Substitutions in a nanobody modelled against ribonuclease HI

The nanobody covered a patch of ribonuclease HI from Sphingomonadaceae made up of a helix face, an exposed β-strand edge, and a neighboring helix end and loop rich in arginine. All structures and outcomes described here were predictions, and none was measured in a laboratory.

Target sequence: MSSVPLKLFFDGGCRPNPGRIEIGVVVRGVTHILDDCGHGTNSDAEWLAAIHALRVARELGAVSVDLRGDSALVVGQARGTARCRSAELRAHRDAFQTLAATFETVKIRHVGRSHNLAGIALARLHPR

Starting nanobody sequence: QVQLQESGGGLVQAGGSLRLSCAASGSISRIIFMGWYRQAPGKLRELVAAIFSDGSITYADSVKGRFTISRDNAKNTVYLQMNSLKAEDTAVYYCNAQLQKGETLKAYWGQGTQVTVSS

In silico complex, binder last:
């Protein structure tokens, strides 16, 4: 059990863009929603969701994590393979990385939108 | 494998200064950042300062204006200049390096060095 990284899905967005940020994390079938995380863009929201996923994992006592998100840009920025061109994005990256360092390992992977459980959970905030 | 070798801790009077250093060696992949965390008895380990590969620096609010992190890129070494030390700075200070290899971010830690600030 402790040898398997804890899997977490994360997603963030705002409607309109830019606008009010909502974020979601799904782990072990449990949904963690923050429906007012300030104001920003979809990229800000996605980064805040990634950071929140690490906070949830810490509260659960995980030592290694496997993060899944559907923004190729944010996943690339977290891996250092895509640049953060603005001070705001660099601040998110720095907050993420310093928190990530408190884990033994952090894996971060891109998944397709239809496979991102956090995005599905966020969609339910806006029922028809 | 990565080893972090720390030096510079010790006992100092309040208002005094210390300089910590930490050198990374071994099979070093891409460094995302190097920095310092600290842990006082009965408290959680907390960030003190970090310097990222692009030169970005982060400080804990409690040390801003008193501590300065710097880096010698050629030696994979970081330094923490700690001025105006207070009793609440007493802790074990751990060097940390966050490295990237593929999809994985991996943290490495030094053994820790004790800093004790006496009145």
């Amino acid at each position: 059990m402790s040898s398997v990284p804890l899997k977490l899905f994360f997603d963030g967005g705002c409607r309109p863009n830019p606008g009010r940020i909502e974020i979601g994390v799904v782990v072990r079938g449990v949904t963690h929603i923050l429906d007012d995380c300030g104001h920003g863009t979809n990229s800000d929201a996605e980064w805040l969701a990634a950071i929140h996923a690490l906070r949830v994992a810490r509260e659960l006592g995980a030592v290694s994590v496997d993060l899944r998100g559907d923004s190729a840009l944010v996943v690339g920025q977290a891996r250092g393979t895509a640049r953060c061109r603005s001070a705001e994005l660099r601040a998110h990256r720095d907050a993420f990385q310093t928190l990530a360092a408190t884990f033994e390992t952090v894996k971060i992977r891109h998944v397709g939108r239809s496979h991102n459980l956090a995005g599905i959970a966020l969609a339910r905030l806006h029922p028809r | 494998q990565v080893q972090l070798q720390e030096s510079g801790g010790g006992l100092v009077q309040a208002g005094g200064s210390l300089r910590l250093s930490c050198a990374a060696s071994g099979s070093i992949s891409r460094i995302i950042f190097m920095g310092w965390y600290r842990q006082a008895p009965g408290k959680l380990r907390e960030l003190v300062a970090a310097i990222f590969s692009d030169g970005s620096i982060t400080y804990a609010d409690s040390v801003k204006g008193r501590f300065t992190i710097s880096r010698d890129n050629a030696k994979n070494t970081v330094y923490l200049q700690m001025n105006s030390l207070k009793a609440e700075d007493t802790a074990v200070y751990y060097c940390n390096a966050q490295l990237q290899k593929g999809e994985t971010l991996k943290a490495y830690w030094g053994q820790g060095t004790q800093v004790t600030v006496s009145s």

Residues are numbered sequentially along each chain, not by an antibody scheme. In the starting model, the binder's CDR3 paired with the target strand at V106 and I108. CDR1, CDR2 and the framework lay along the target helix from R93 to A101, and CDR1 also reached target G80. Each trial altered the binder and was compared with the current lead, initially the starting design.

Trial 1 combined S56->D in CDR2 with E103->P in CDR3 and was computed to be neutral. Binder D56 traded a hydrogen bond to target D94 for salt bridges with target R90 and R93, but its negative charge sat close to that of D94. Binder P103 kept the backbone hydrogen bond to target I108 and lost the salt bridges to R79 and R109. Gains and losses may have cancelled, and neither substitution was kept.

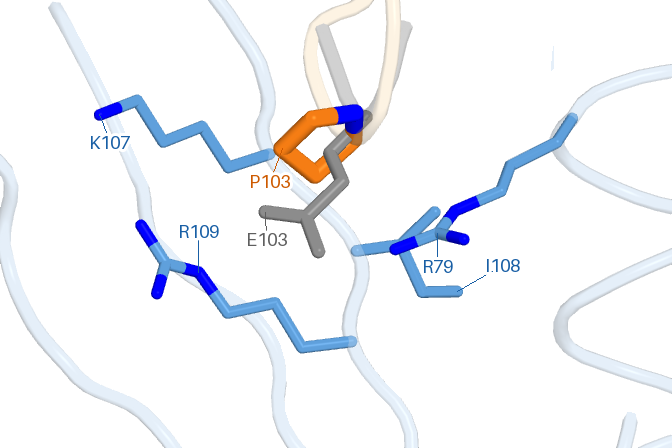
E103->P near target R79, I108 and R109, with the old side chain gray, the new one orange and target residues blue. Only one of the repeated predictions is pictured each time, with dashes for its possible hydrogen bonds; only those that persist from model to model count as bonds in the text.

In trial 2, L105->V in CDR3 was computed to be strongly unfavorable. The leucine had rested against target V106 and formed a backbone hydrogen bond with it. With valine, the binder could not be placed reliably. Valine suits strands, so its shorter reach and different branching seemed the likelier problems.

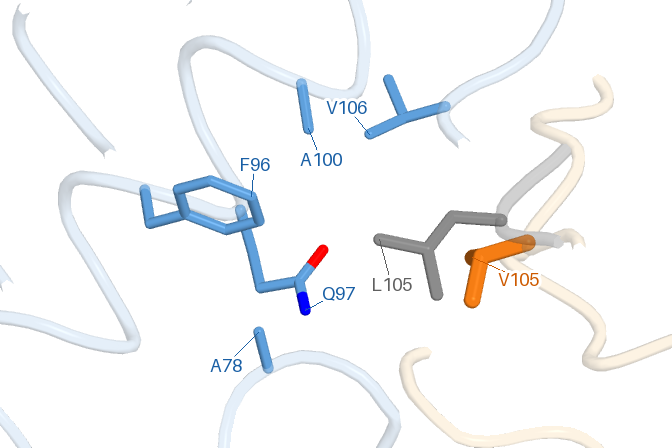
L105->V near target F96, Q97 and V106.

Trial 3 made A107->R in CDR3, also with a strongly unfavorable computed result. The alanine had sat against target A101, and the variant gave no dependable model of the complex. A long, charged side chain probably did not fit where a methyl group met the helix.

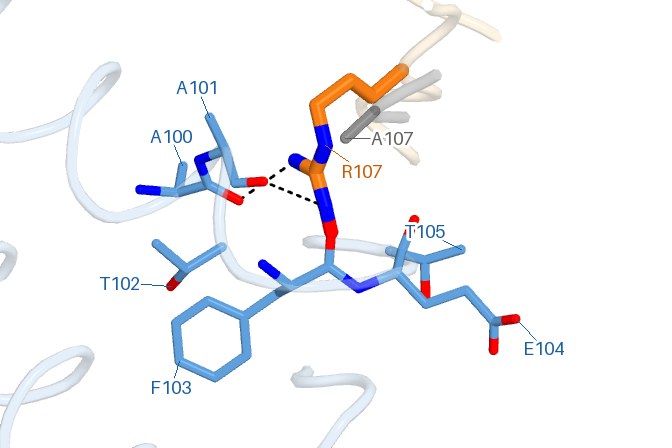
A107->R near target A101, E104 and T105.

Trial 4 paired I32->V in CDR1 with K106->R in CDR3, and the pair was computed to be favorable. Binder V32 only grazed target R79 and Q97, whereas isoleucine had leaned on Q97. Binder R106 lay against target T105, as lysine had. Elsewhere, binder L105 gained contact with target R79 and I108, while binder R30 fitted less closely against G80. Better seating of CDR3 may explain the gain, though neither substitution could be credited alone. Both passed into the current lead.

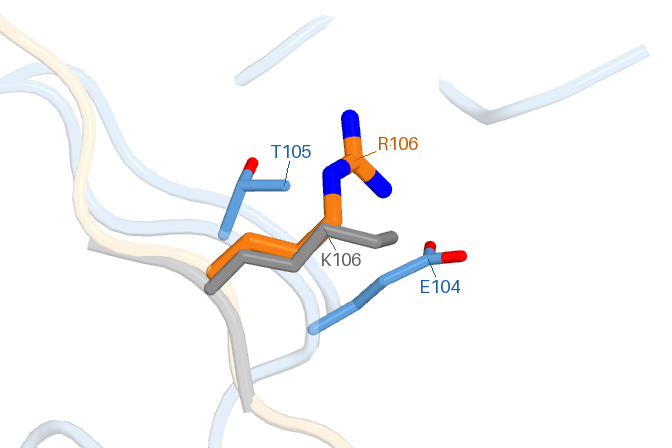
K106->R beside target E104 and T105.

F33->G in CDR1, tested in trial 5, was computed to be unfavorable. The ring had covered target Q97, T98 and A101, and glycine made no lasting contact. Binder S56 gained a hydrogen bond to target D94, but binder L105 parted from target I108. Glycine offered the helix nothing in place of the ring and may have loosened the binder's backbone.

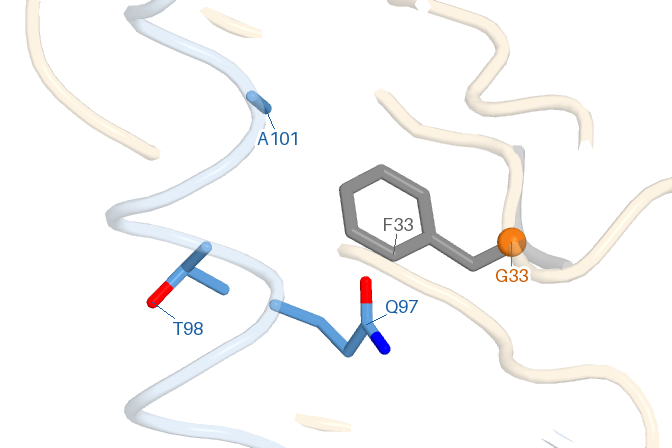
F33->G opposite target Q97, T98 and A101.

The computed effect of N96->D in trial 6, at the base of CDR3, was strongly unfavorable. The asparagine had made only marginal contact with target A101, yet the variant had no reliable docked arrangement. The contacts did not explain this, although a charge in a sheltered position could be costly.

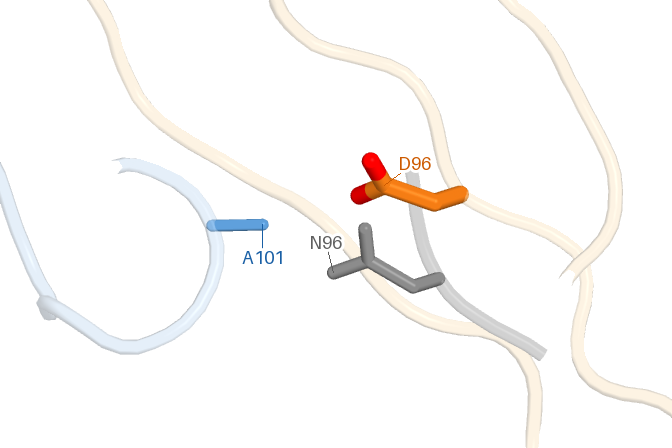
N96->D near target A101.

Trial 7 introduced S53->D in CDR2 and was computed to be highly unfavorable. Both side chains merely brushed target G80. Binder Q98 gained a hydrogen bond to target Q97 and binder E103 reached target K107, but binder F33 and Y37 lost their hold on target T98, and binder L105 left I108. The larger, charged residue may have shifted the whole binder.

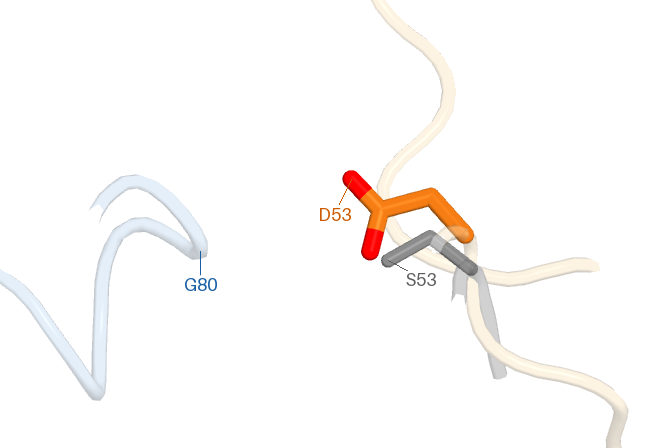
S53->D near target G80.

For trial 8, V32->F in CDR1 and T104->S in CDR3 were together computed to be strongly unfavorable. The valine had lain at the fringe of target R79 and Q97, and the threonine against target T105. No trustworthy complex emerged. Crowding by the ring or loss of a strand-favoring threonine could each have contributed.

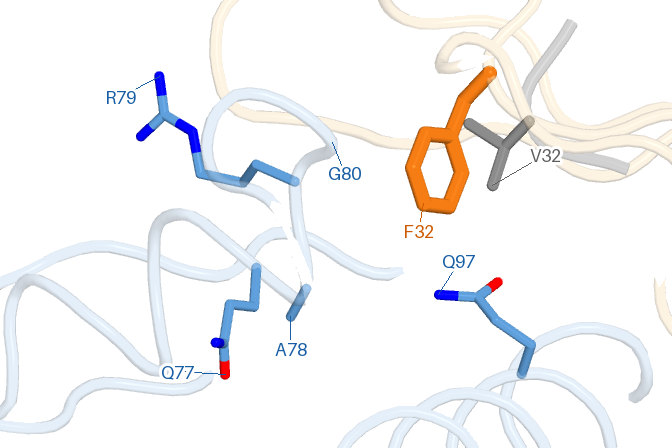
V32->F near target R79, G80 and Q97.

Trial 9 combined S53->N in CDR2 with L105->N in CDR3, and the computed outcome was again strongly unfavorable. The serine had been only loosely near target G80, while the leucine had touched target R79 and I108 and paired with V106. The variant's position on the target was uncertain. A polar amide probably suited the leucine's site poorly, but both positions had also been sensitive when changed alone.

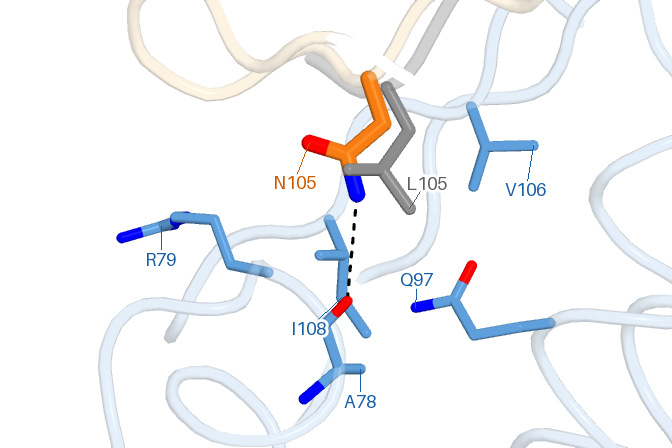
L105->N near target R79, V106 and I108.

S56->A in CDR2 and Q100->T in CDR3 made trial 10, which was computed to be unfavorable. Alanine gave up the hydrogen bond that serine made to target R93 in the current lead. Threonine drew closer to target R79 than glutamine had and hydrogen-bonded to its backbone, and binder Q98 gained a bond to target Q97. However, binder L105 moved from target R79 and I108 toward F96 and V106, and binder A107 lost a backbone bond to target E104. The new bonds apparently did not offset the losses.

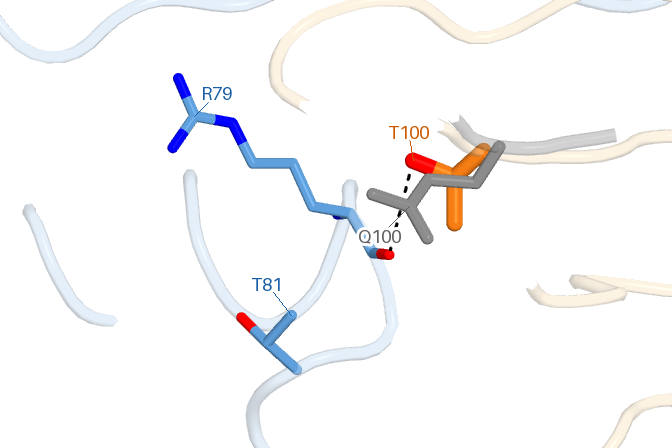
Q100->T near target R79 and T81.

In trial 11, F33->Y was computed to be strongly unfavorable. Tyrosine stayed against target Q97 but no longer covered T98 or A101. Binder Y37 and L47 both lost target T98, and binder L105 lost I108, despite new contacts from binder Q98 and E103. The added hydroxyl may have made the ring too long for the space beside the helix.

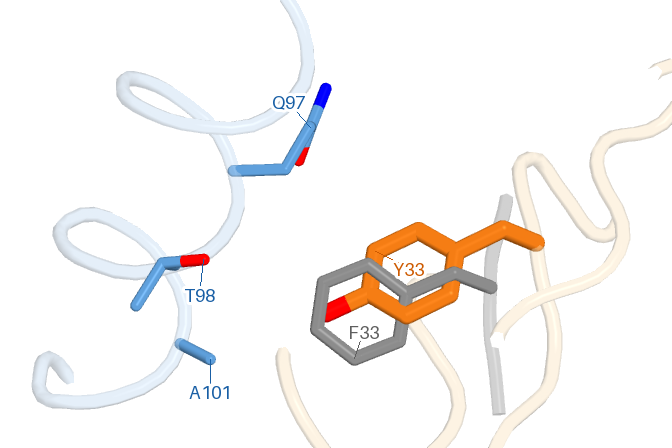
F33->Y opposite target Q97, T98 and A101.

Trial 12 made F52->T and S56->F, both in CDR2, with a computed effect that was highly unfavorable. Binder F52 had spanned target R93, D94 and Q97, whereas threonine reached only R93. The new ring at binder position 56 lay against target R90 and could not replace the hydrogen bond to R93. Binder L105 again lost target I108. The cost could not be divided between the substitutions.

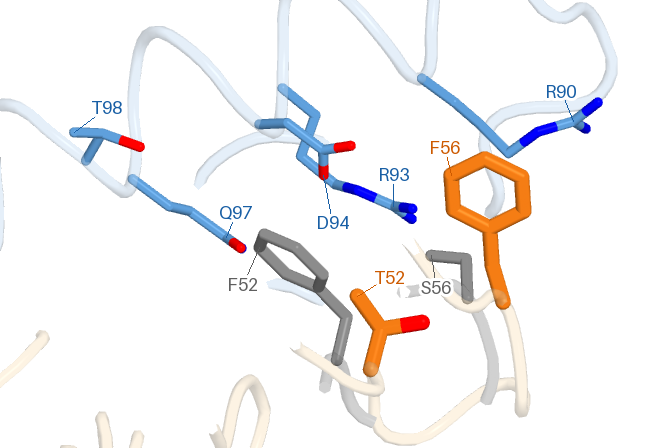
F52->T and S56->F near target R90, R93, D94 and Q97.

D54->E in CDR2, in trial 13, was computed to be strongly unfavorable. Glutamate kept the salt bridge to target R93 and also touched target R83, but binder F33 lost target T98 and binder L105 lost I108. Since the charge was unchanged, the longer side chain may have held the bridge only by displacing the binder.

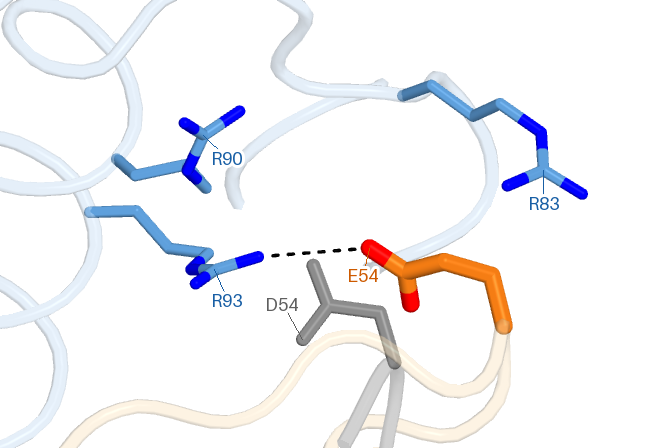
D54->E near target R83, R90 and R93.

Trial 14 tested F33->N, which was computed to be favorable. The ring's contacts with target Q97, T98 and A101 gave way to a hydrogen bond with Q97. Binder Y37 and L47 lost target T98, as they had with tyrosine, and binder E103 lost its salt bridge to R79, so the contacts only partly explained the gain. A compact amide may have avoided the bulk of either ring while offering a polar partner that glycine lacked. This variant became the current lead.

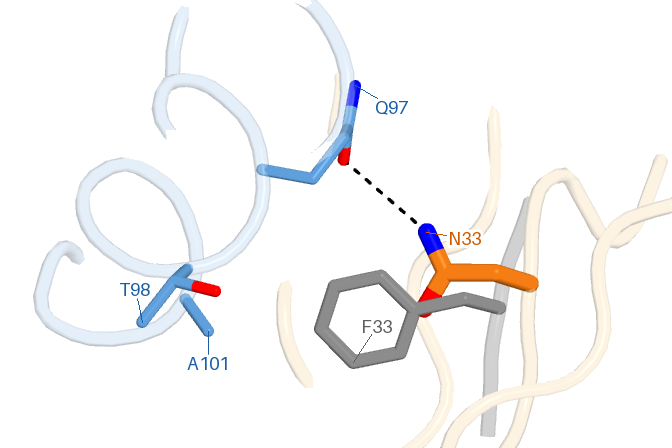
F33->N opposite target Q97, T98 and A101.

The computed outcome was essentially unchanged by Q100->R in CDR3 in trial 15. Glutamine had only skimmed target R79 and T81, whereas arginine lay against R79 and hydrogen-bonded to its backbone. Binder E103 regained its salt bridge to R79, but binder R30 lost its bond to the backbone of target G80. The exchange appeared even, and the substitution was not kept.

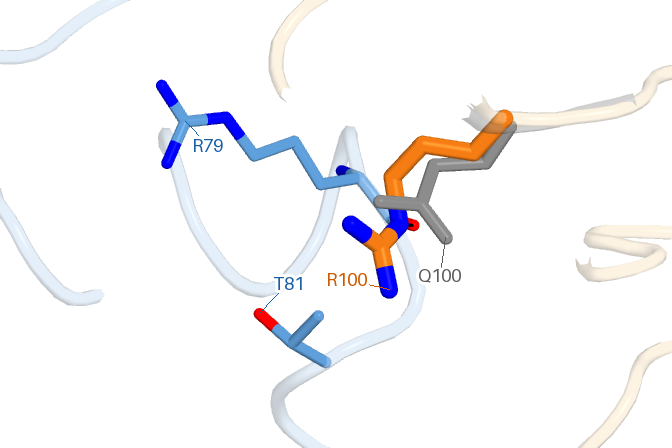
Q100->R near target R79 and T81.

Trial 16 made L105->F and was computed to be strongly unfavorable. Phenylalanine kept the backbone bond to target V106 and touched target A78, R79, Q97 and V106, but not I108. Binder E103 also recovered its bridge to R79. Broader contact therefore did not help, and together with the valine result this suggested a site matched to leucine's shape.

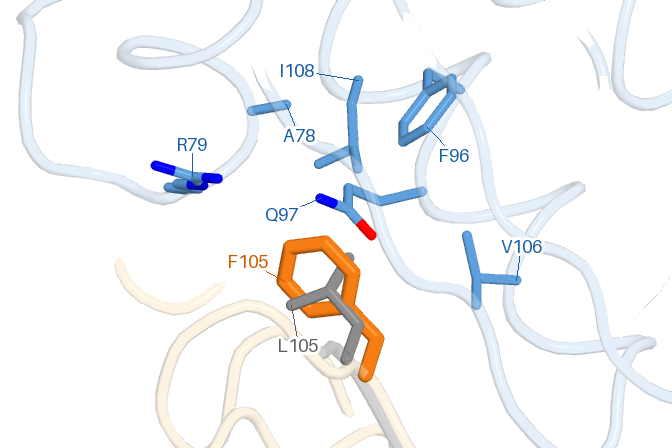
L105->F among target A78, R79, Q97, V106 and I108.

Q98->R in CDR3 gave a strongly unfavorable computed outcome in trial 17. The glutamine had rested on target A101, and with arginine no credible binding arrangement was predicted. As at binder position 107, the surface around A101 seemed unable to accommodate a long, charged side chain.

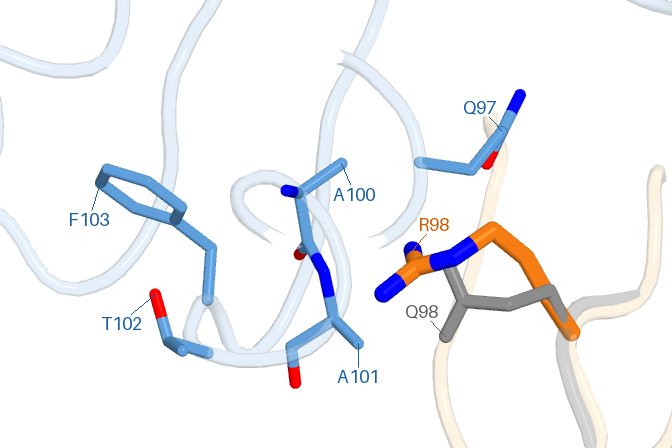
Q98->R near target Q97, A100 and A101.

In trial 18, F52->A was computed to be favorable. The ring had lain against target R93 and Q97, while alanine made only glancing contact with R93, D94 and Q97. Binder Y37 regained its hydrogen bond to the backbone of target T98, and binder L47 again met that residue. Binder S56 switched its hydrogen bond from target R93 to D94, which binder T58 released. Removing the ring may have let the framework settle against the helix. This hinted that the loss in trial 12 arose from S56->F or from threonine's branched shape. The substitution was kept.

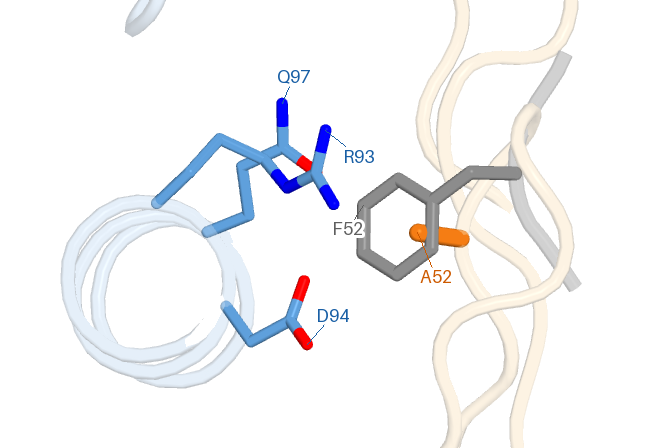
F52->A near target R93, D94 and Q97.

The best design overall carried I32->V, F33->N, F52->A and K106->R. It was computed to be far more favorable than the start, and its interface was predicted with confidence.

Final nanobody sequence: QVQLQESGGGLVQAGGSLRLSCAASGSISRIVNMGWYRQAPGKLRELVAAIASDGSITYADSVKGRFTISRDNAKNTVYLQMNSLKAEDTAVYYCNAQLQKGETLRAYWGQGTQVTVSS

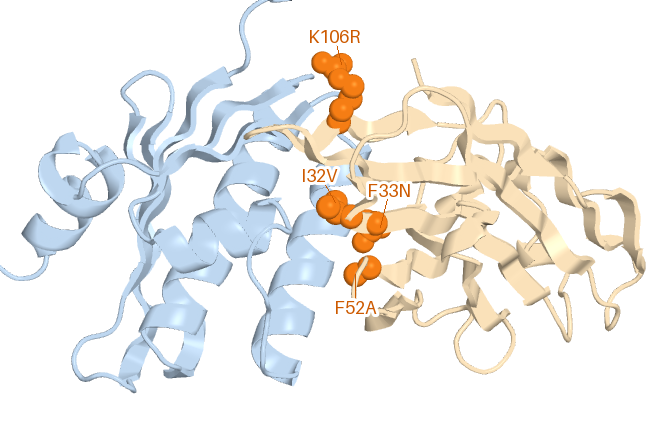
The final complex, with the target pale blue, the binder pale orange and the side chains that differ from the start shown as orange spheres.

Against this target, the predictions favored a CDR3 paired through its backbone with target E104, V106 and I108. Leucine at binder position 105 was central, and its departure from target I108 repeatedly accompanied unfavorable outcomes. Binder T104 and R106 lay against target T105, and binder Q98 and A107 against target A101. Binder E103 bridged target R79 and R109, although it was replaced without net loss in one paired trial.

Along the helix, the predictions favored the short acid D54 for target R93, a small hydrogen-bonding residue at binder position 56, and framework Y37 and L47 against target T98. Binder R30 held the backbone of target G80. Asparagine at binder position 33 and alanine at 52 were preferred to the original rings, even though neither kept a firm target contact in the final model. The predictions disfavored glycine or tyrosine at binder position 33, aspartate at 53 or 96, glutamate at 54, arginine at 98 or 107, and every tested replacement of L105.